Mutating a nanobody against an MqsA family antitoxin

The target was a type II toxin-antitoxin system antitoxin of the MqsA family from a Chloroflexota bacterium, possibly a single domain of the full protein.

Target sequence: MDTQEEKMMSCSFCGGELEERLVQHEYRWEGKLFVFEDIPARVCRQCGEKYFDAKVVKAMERAVLCQLKPKRILQVPLFSYSEVAVA

Starting nanobody (VHH), numbered sequentially rather than by an antibody scheme: QVQLQESGGGLVQAGGSLRLSCAASGSTSGISFTGWYRQAPGKEREFVAGIFSDGSTVYADSVKGRFTISRDNDTVYLQMNSLKPEDTAVYYCAAFERDRDGGGSLDFYWGQGTQVTVSS

The site comprised a target strand from His25 to Trp29, a helical face bearing Val57, Lys58, Glu61, Arg62, Val64, Leu65 and Cys66, and the loop residues Glu30 and Gln67. The nanobody's CDR1 and CDR2 faced the helix, CDR3 reached both helix and strand, and framework residues met Glu30, Leu65, Cys66 and Gln67. All structures and binding changes described here were computed, with no laboratory measurement behind them.

Each variant was built on, and compared with, the best design so far, called the incumbent. Mutations always refer to the nanobody.

The first variant, Ser105Ala in CDR3, left predicted binding essentially unchanged. Serine had only grazed the target's Arg28 and alanine did the same, so the hydroxyl seemed to contribute little. The starting design remained the incumbent.

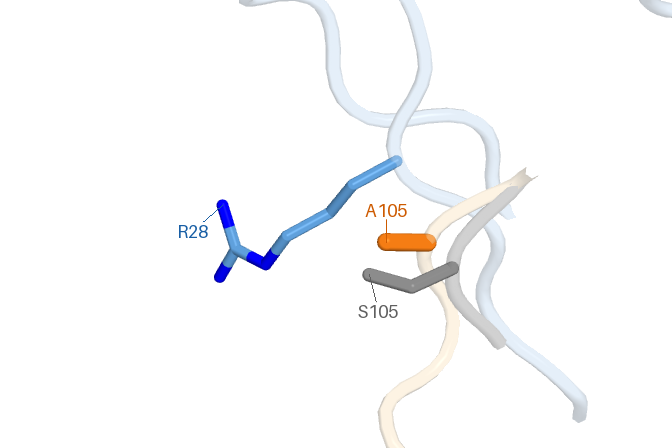
Ser105Ala beside target Arg28, with the old side chain in gray, the new one in orange and target residues in blue, as in all the close-ups. Only one of the repeated predictions is pictured each time, with dashes for its possible hydrogen bonds; some don't hold up in repeat predictions, and the text doesn't count them.

Phe52His and Asp54Val in CDR2, combined with Gly104Ser in CDR3, were predicted to diminish binding severely and were dropped. Phe52 had rested against the target's Lys58 and Arg62, Asp54 had formed a salt bridge with Lys58, and Gly104 had hydrogen-bonded to Arg28, backbone to backbone. The variant could not be placed reliably on the target, so neither its new contacts nor the responsible mutation could be identified.

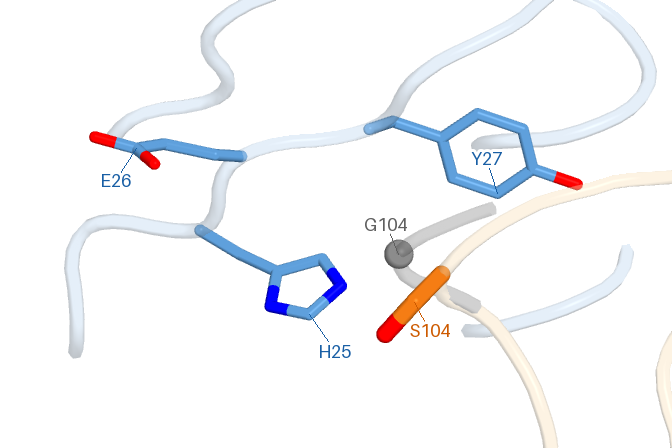
Gly104Ser with target His25, Glu26 and Tyr27.

A variant carrying Ser56Ala and Val58Ile in CDR2 and Gly103Asn in CDR3 scored below the incumbent and was set aside. Alanine gave up serine's hydrogen bond to the target's Lys58, isoleucine kept contact with Cys66 but not Arg62, and Asn103 lacked glycine's faint touch on Tyr27. Nanobody Phe52 also left Lys58. A new salt bridge from framework Glu44 to target Lys32 apparently did not offset the looser hold on the helix.

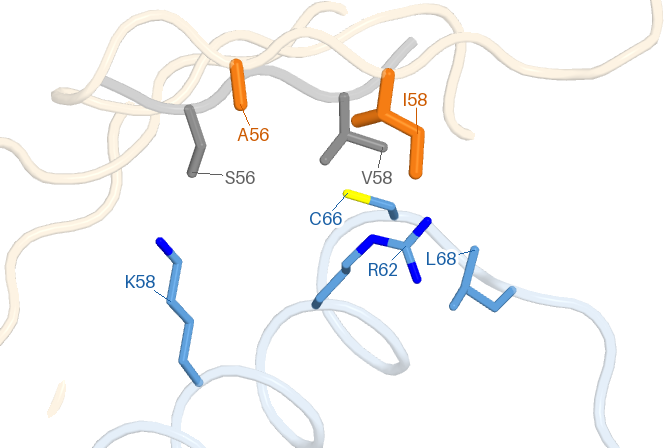
Val58Ile and Ser56Ala with target Lys58, Arg62, Cys66 and Leu68.

With Ser56Asp and Val58Asp in CDR2 and Phe108Ser in CDR3, computed binding went up, and this variant became the incumbent. Asp56 turned a hydrogen bond with the target's Lys58 into a salt bridge, while Asp58 kept valine's contacts with Arg62 and Cys66 and added a salt bridge to Arg62. Ser108 exchanged aromatic contact with target Trp29 for hydrogen bonds to Trp29 and Glu30, and nanobody Phe96 shifted from Glu61 to Trp29. Matching the helix's positive charges was a plausible benefit, although no mutation was isolated.

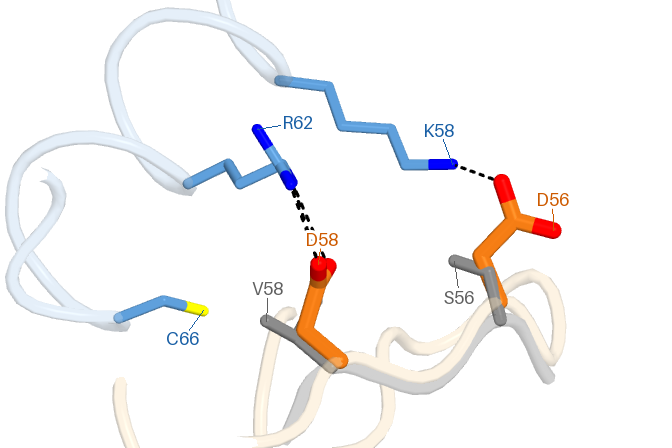
Val58Asp and Ser56Asp with target Lys58, Arg62 and Cys66.

Gly103Ser in CDR3 came out level in the prediction and was not kept. Glycine had brushed the target's His25 and Tyr27, whereas serine found no stable partner. Nanobody Leu106 traded target Glu61 for Val64, seemingly to little effect.

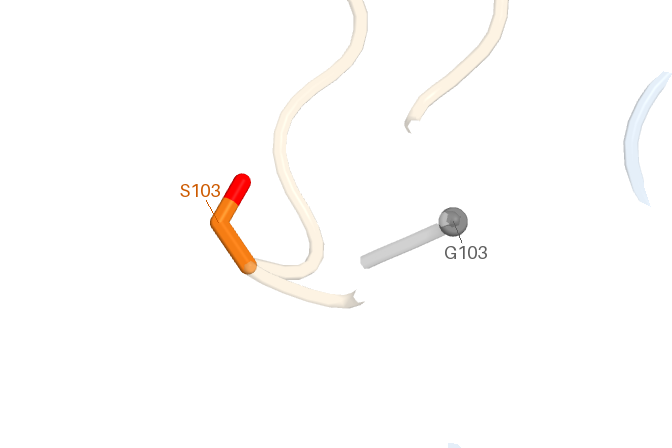
Gly103Ser, with the old binder laid onto the new pose and no target residue near enough to draw.

Phe33Glu in CDR1, together with Arg98Lys and Gly103Leu in CDR3, was predicted to be damaging, so the incumbent stood. Phe33 had covered the target's Leu65 and Cys66, but glutamate reached only Leu65, bringing a charge to a nonpolar patch. Arg98 had lain against Val57 and formed a salt bridge with Glu61; the shorter lysine merely skimmed both, despite having the same charge. Leu103 made no lasting contact. Either of the first two losses could have mattered.

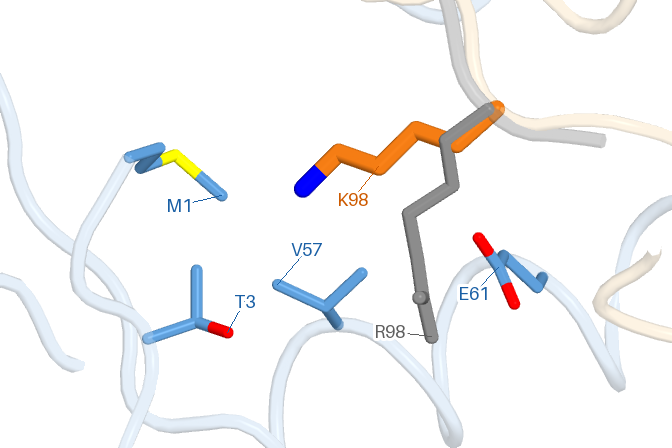
Arg98Lys with target Met1, Thr3, Val57 and Glu61.

The single CDR3 mutation Phe96Val was predicted to boost binding and was carried forward. Phenylalanine had contacted the target's Trp29 and Leu65, and valine retained only Leu65. Meanwhile nanobody Trp110 gained contact with Trp29 and Leu106 with Val64, although Arg98 left Val57. The smaller side chain may have let its neighbors settle against the target while preserving its own hydrophobic contact.

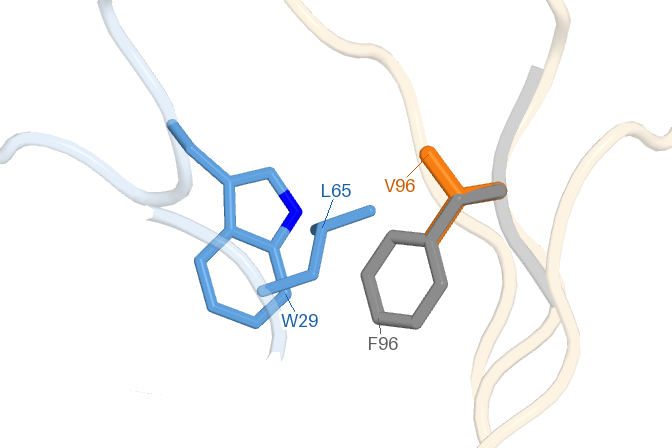
Phe96Val with target Trp29 and Leu65.

Combining Phe52Leu in CDR2 with Gly104Arg and Ser108Lys in CDR3 sent computed binding sharply down, and the variant was discarded. Leu52 still met the target's Lys58 but no longer Arg62, and Arg104 lost glycine's backbone hydrogen bond to Arg28. Lys108 lay against Trp29 and formed a salt bridge with Glu30 in place of serine's hydrogen bonds. That attractive-looking charge pair did not rescue the combination.

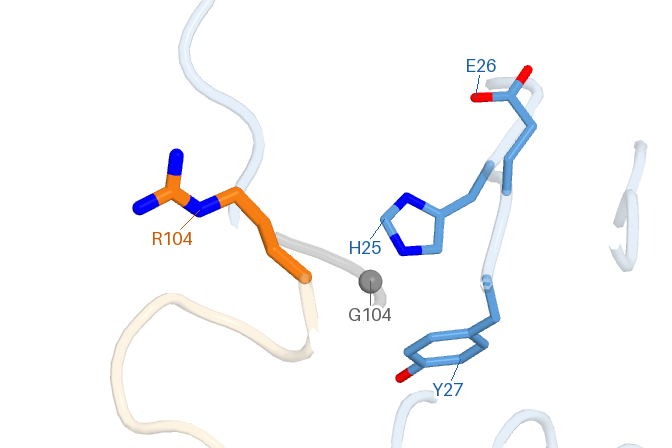
Gly104Arg with target His25, Glu26 and Tyr27.

Ser32Ile in CDR1 came out ahead in the prediction and gave a new incumbent. Serine had lightly touched the target's Glu61; isoleucine touched both Glu61 and Leu65, just as lightly, while nanobody Leu106 lost contact with Glu61 and Val64. Extra nonpolar surface near Leu65 might have helped, but the contacts did not really explain the gain.

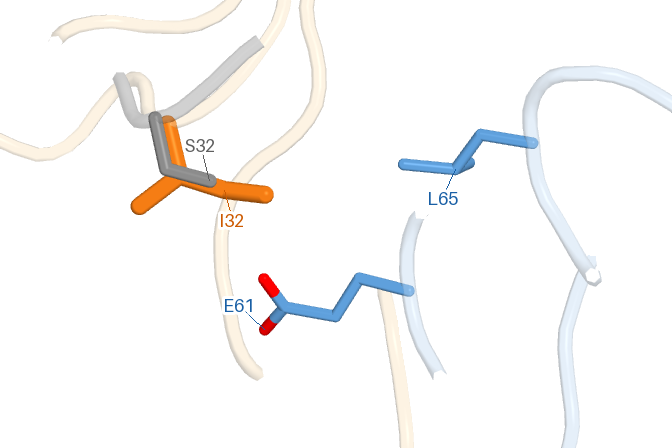
Ser32Ile with target Glu61 and Leu65.

Leu106Tyr in CDR3 scored below the incumbent and was not adopted. Leucine had nestled among the target's Tyr27, Trp29 and Leu65. Tyrosine kept the aromatic neighbors and the backbone bond to Arg28, and added hydrogen bonds to Tyr27 and Glu61. However, it lost Leu65, and nanobody Ser108 lost its bond to Trp29. Hydrophobic fit between strand and helix seemed worth more than the added polar contacts.

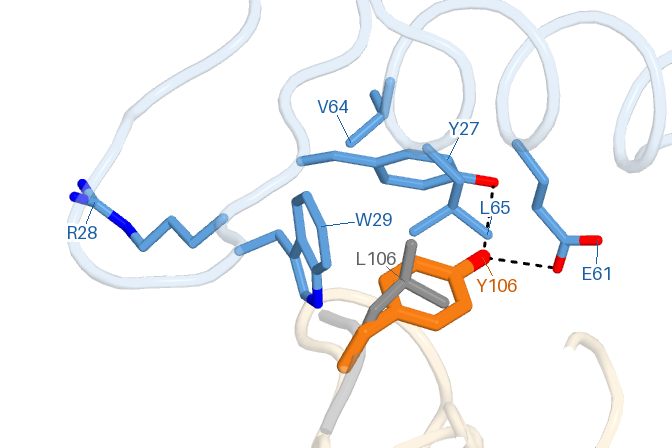
Leu106Tyr with target Tyr27, Arg28, Trp29, Glu61, Val64 and Leu65.

The CDR3 trio Val96Ala, Arg98Tyr and Ser105Asp also fell behind in the prediction, leaving the incumbent in place. Ala96 still reached the target's Leu65, while Tyr98 replaced the salt bridge to Glu61 with a neutral hydrogen bond. Asp105 engaged Arg28 more closely than serine had, bonding to its backbone. Yet nanobody Gly104 lost its own bond to Arg28, and framework Arg45 its bond to Gln67, so the new contact may have come at the expense of established ones.

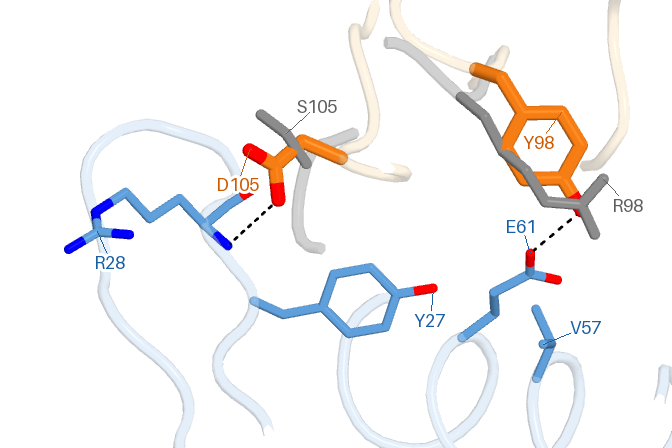
Arg98Tyr and Ser105Asp with target Tyr27, Arg28, Val57 and Glu61.

For Ile32Asn in CDR1 with Val96Tyr and Ser108Glu in CDR3, computed binding dropped steeply, and none was retained. Asn32 hydrogen-bonded to the target's Glu61, and Tyr96 extended beyond Leu65 to Trp29 and Glu61. Glu108 lay against Trp29 and bonded to the backbone of Glu30, itself acidic. Meanwhile nanobody Gly104 and Leu106 both lost their backbone bonds to Arg28, and Leu106 left Leu65. The added bulk may have pushed CDR3 off the strand.

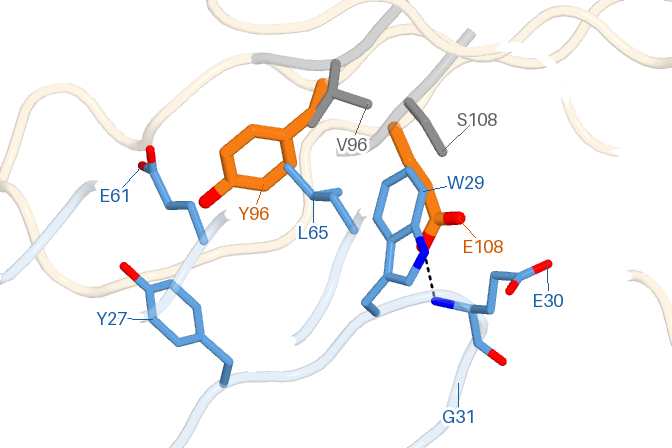
Val96Tyr and Ser108Glu with target Tyr27, Trp29, Glu30, Gly31, Glu61 and Leu65.

Asp58Glu in CDR2 was predicted to be tolerated, with no real gain, so aspartate stayed. Glutamate preserved the salt bridge to the target's Arg62 and the contact with Cys66, suggesting that charge mattered more here than exact length.

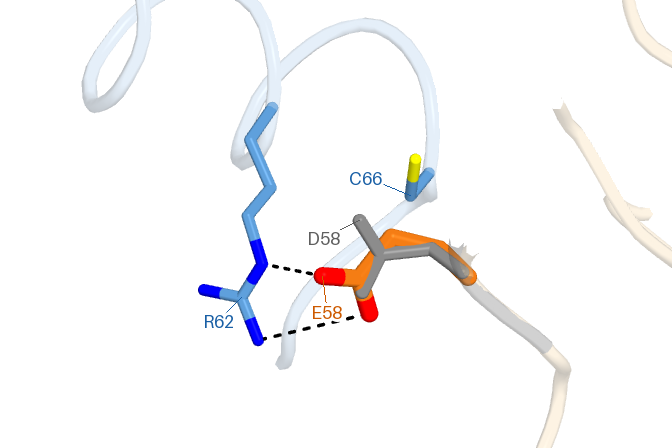
Asp58Glu with target Arg62 and Cys66.

Ser108Pro in CDR3 was predicted to diminish binding and was not taken forward. Proline leaned on the target's Trp29 but, lacking a hydroxyl and a backbone NH, lost serine's hydrogen bonds to Trp29 and Glu30. Additional nonpolar contacts elsewhere, with Trp29, Val64 and Cys66, apparently did not compensate. Proline's constrained backbone could also have played a part.

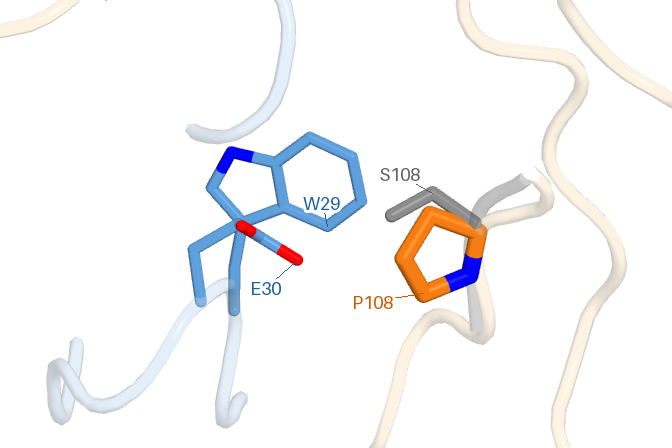
Ser108Pro with target Trp29 and Glu30.

Phe33Tyr in CDR1, Asp58Arg in CDR2 and Leu106Thr in CDR3 together came out behind in the prediction and were left out. Tyr33 kept the target's Leu65 but lost Cys66, and Arg58 put a positive charge beside Arg62 where a salt bridge had been. Thr106 retained Tyr27 and the Arg28 backbone bond, but swapped hydrophobic contact with Trp29 and Leu65 for a hydrogen bond to Trp29. Framework Arg45 also released Gln67. Each mutation offered a plausible cause.

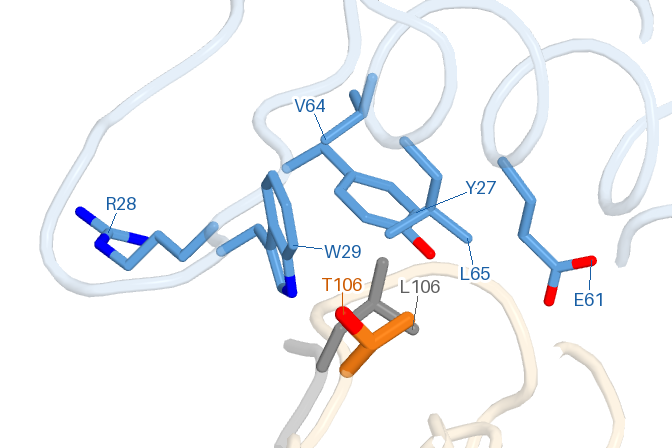
Leu106Thr with target Tyr27, Arg28, Trp29, Glu61, Val64 and Leu65.

Gly103Leu in CDR3, on its own, made no appreciable difference to predicted binding, and the incumbent was retained. Where glycine had only brushed the target's His25, leucine reached target Phe52 and Val57, without evident benefit. This hinted that the earlier setback involving Gly103Leu arose from Phe33Glu or Arg98Lys, although the background had since changed.

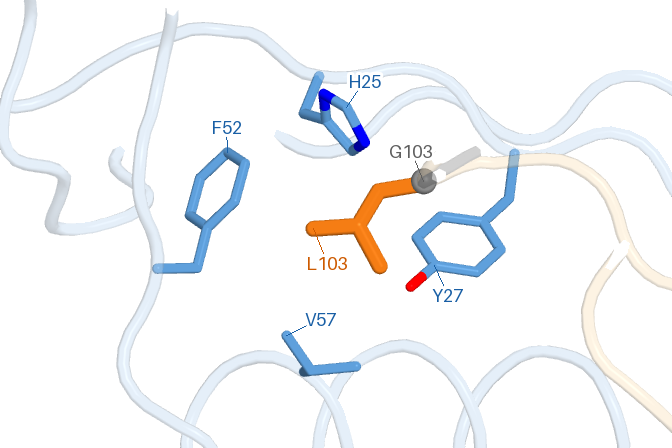
Gly103Leu with target His25, Tyr27, Phe52 and Val57.

The best design overall carried Ser32Ile, Ser56Asp, Val58Asp, Phe96Val and Phe108Ser. It scored far above the starting nanobody in predicted binding, with a confidently modelled interface.

Final sequence: QVQLQESGGGLVQAGGSLRLSCAASGSTSGIIFTGWYRQAPGKEREFVAGIFSDGDTDYADSVKGRFTISRDNDTVYLQMNSLKPEDTAVYYCAAVERDRDGGGSLDSYWGQGTQVTVSS

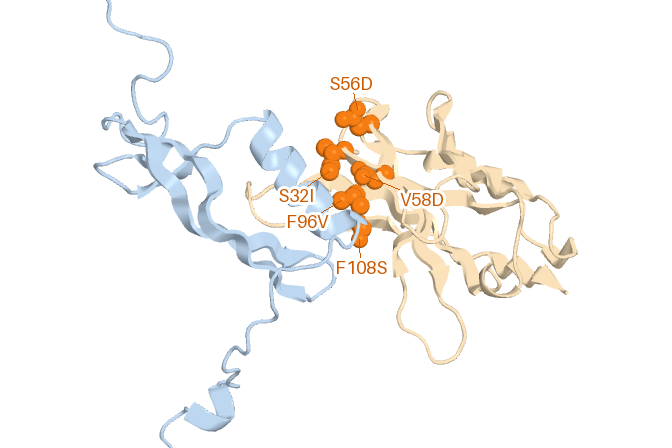
The final complex, with the target in pale blue, the binder in pale orange and side chains that differ from the start as orange spheres.

Against the target's basic Lys58 and Arg62, the predictions favored acidic nanobody side chains at 54, 56 and 58, with Phe52 alongside, and against Glu61 they favored Arg98. Around the target's Leu65 and Cys66 they favored nonpolar residues: Phe33, Ile32 and a compact Val96. Leu106 suited the space among target Tyr27, Trp29 and Leu65, and a small, hydrogen-bonding Ser108 suited Trp29 and Glu30. Backbone bonds from Gly104 and Leu106 to target Arg28 held CDR3 along the strand, while the unmutated framework residues Tyr37, Arg45, Phe47 and Trp110 completed the interface. Positions 103 and 105 tolerated the single changes tried.

The clearest things to avoid, according to the predictions, were phenylalanine at 96, tyrosine at 106 and proline at 108. Evidence from combined mutations also cautioned against positive charge at 58, charged residues at 108, and replacing Phe33, Arg98, Phe52 or Gly104, the last pair having only ever been changed together. New hydrogen bonds and salt bridges were generally not favored when they came with a loss of hydrophobic fit or of backbone pairing with the strand.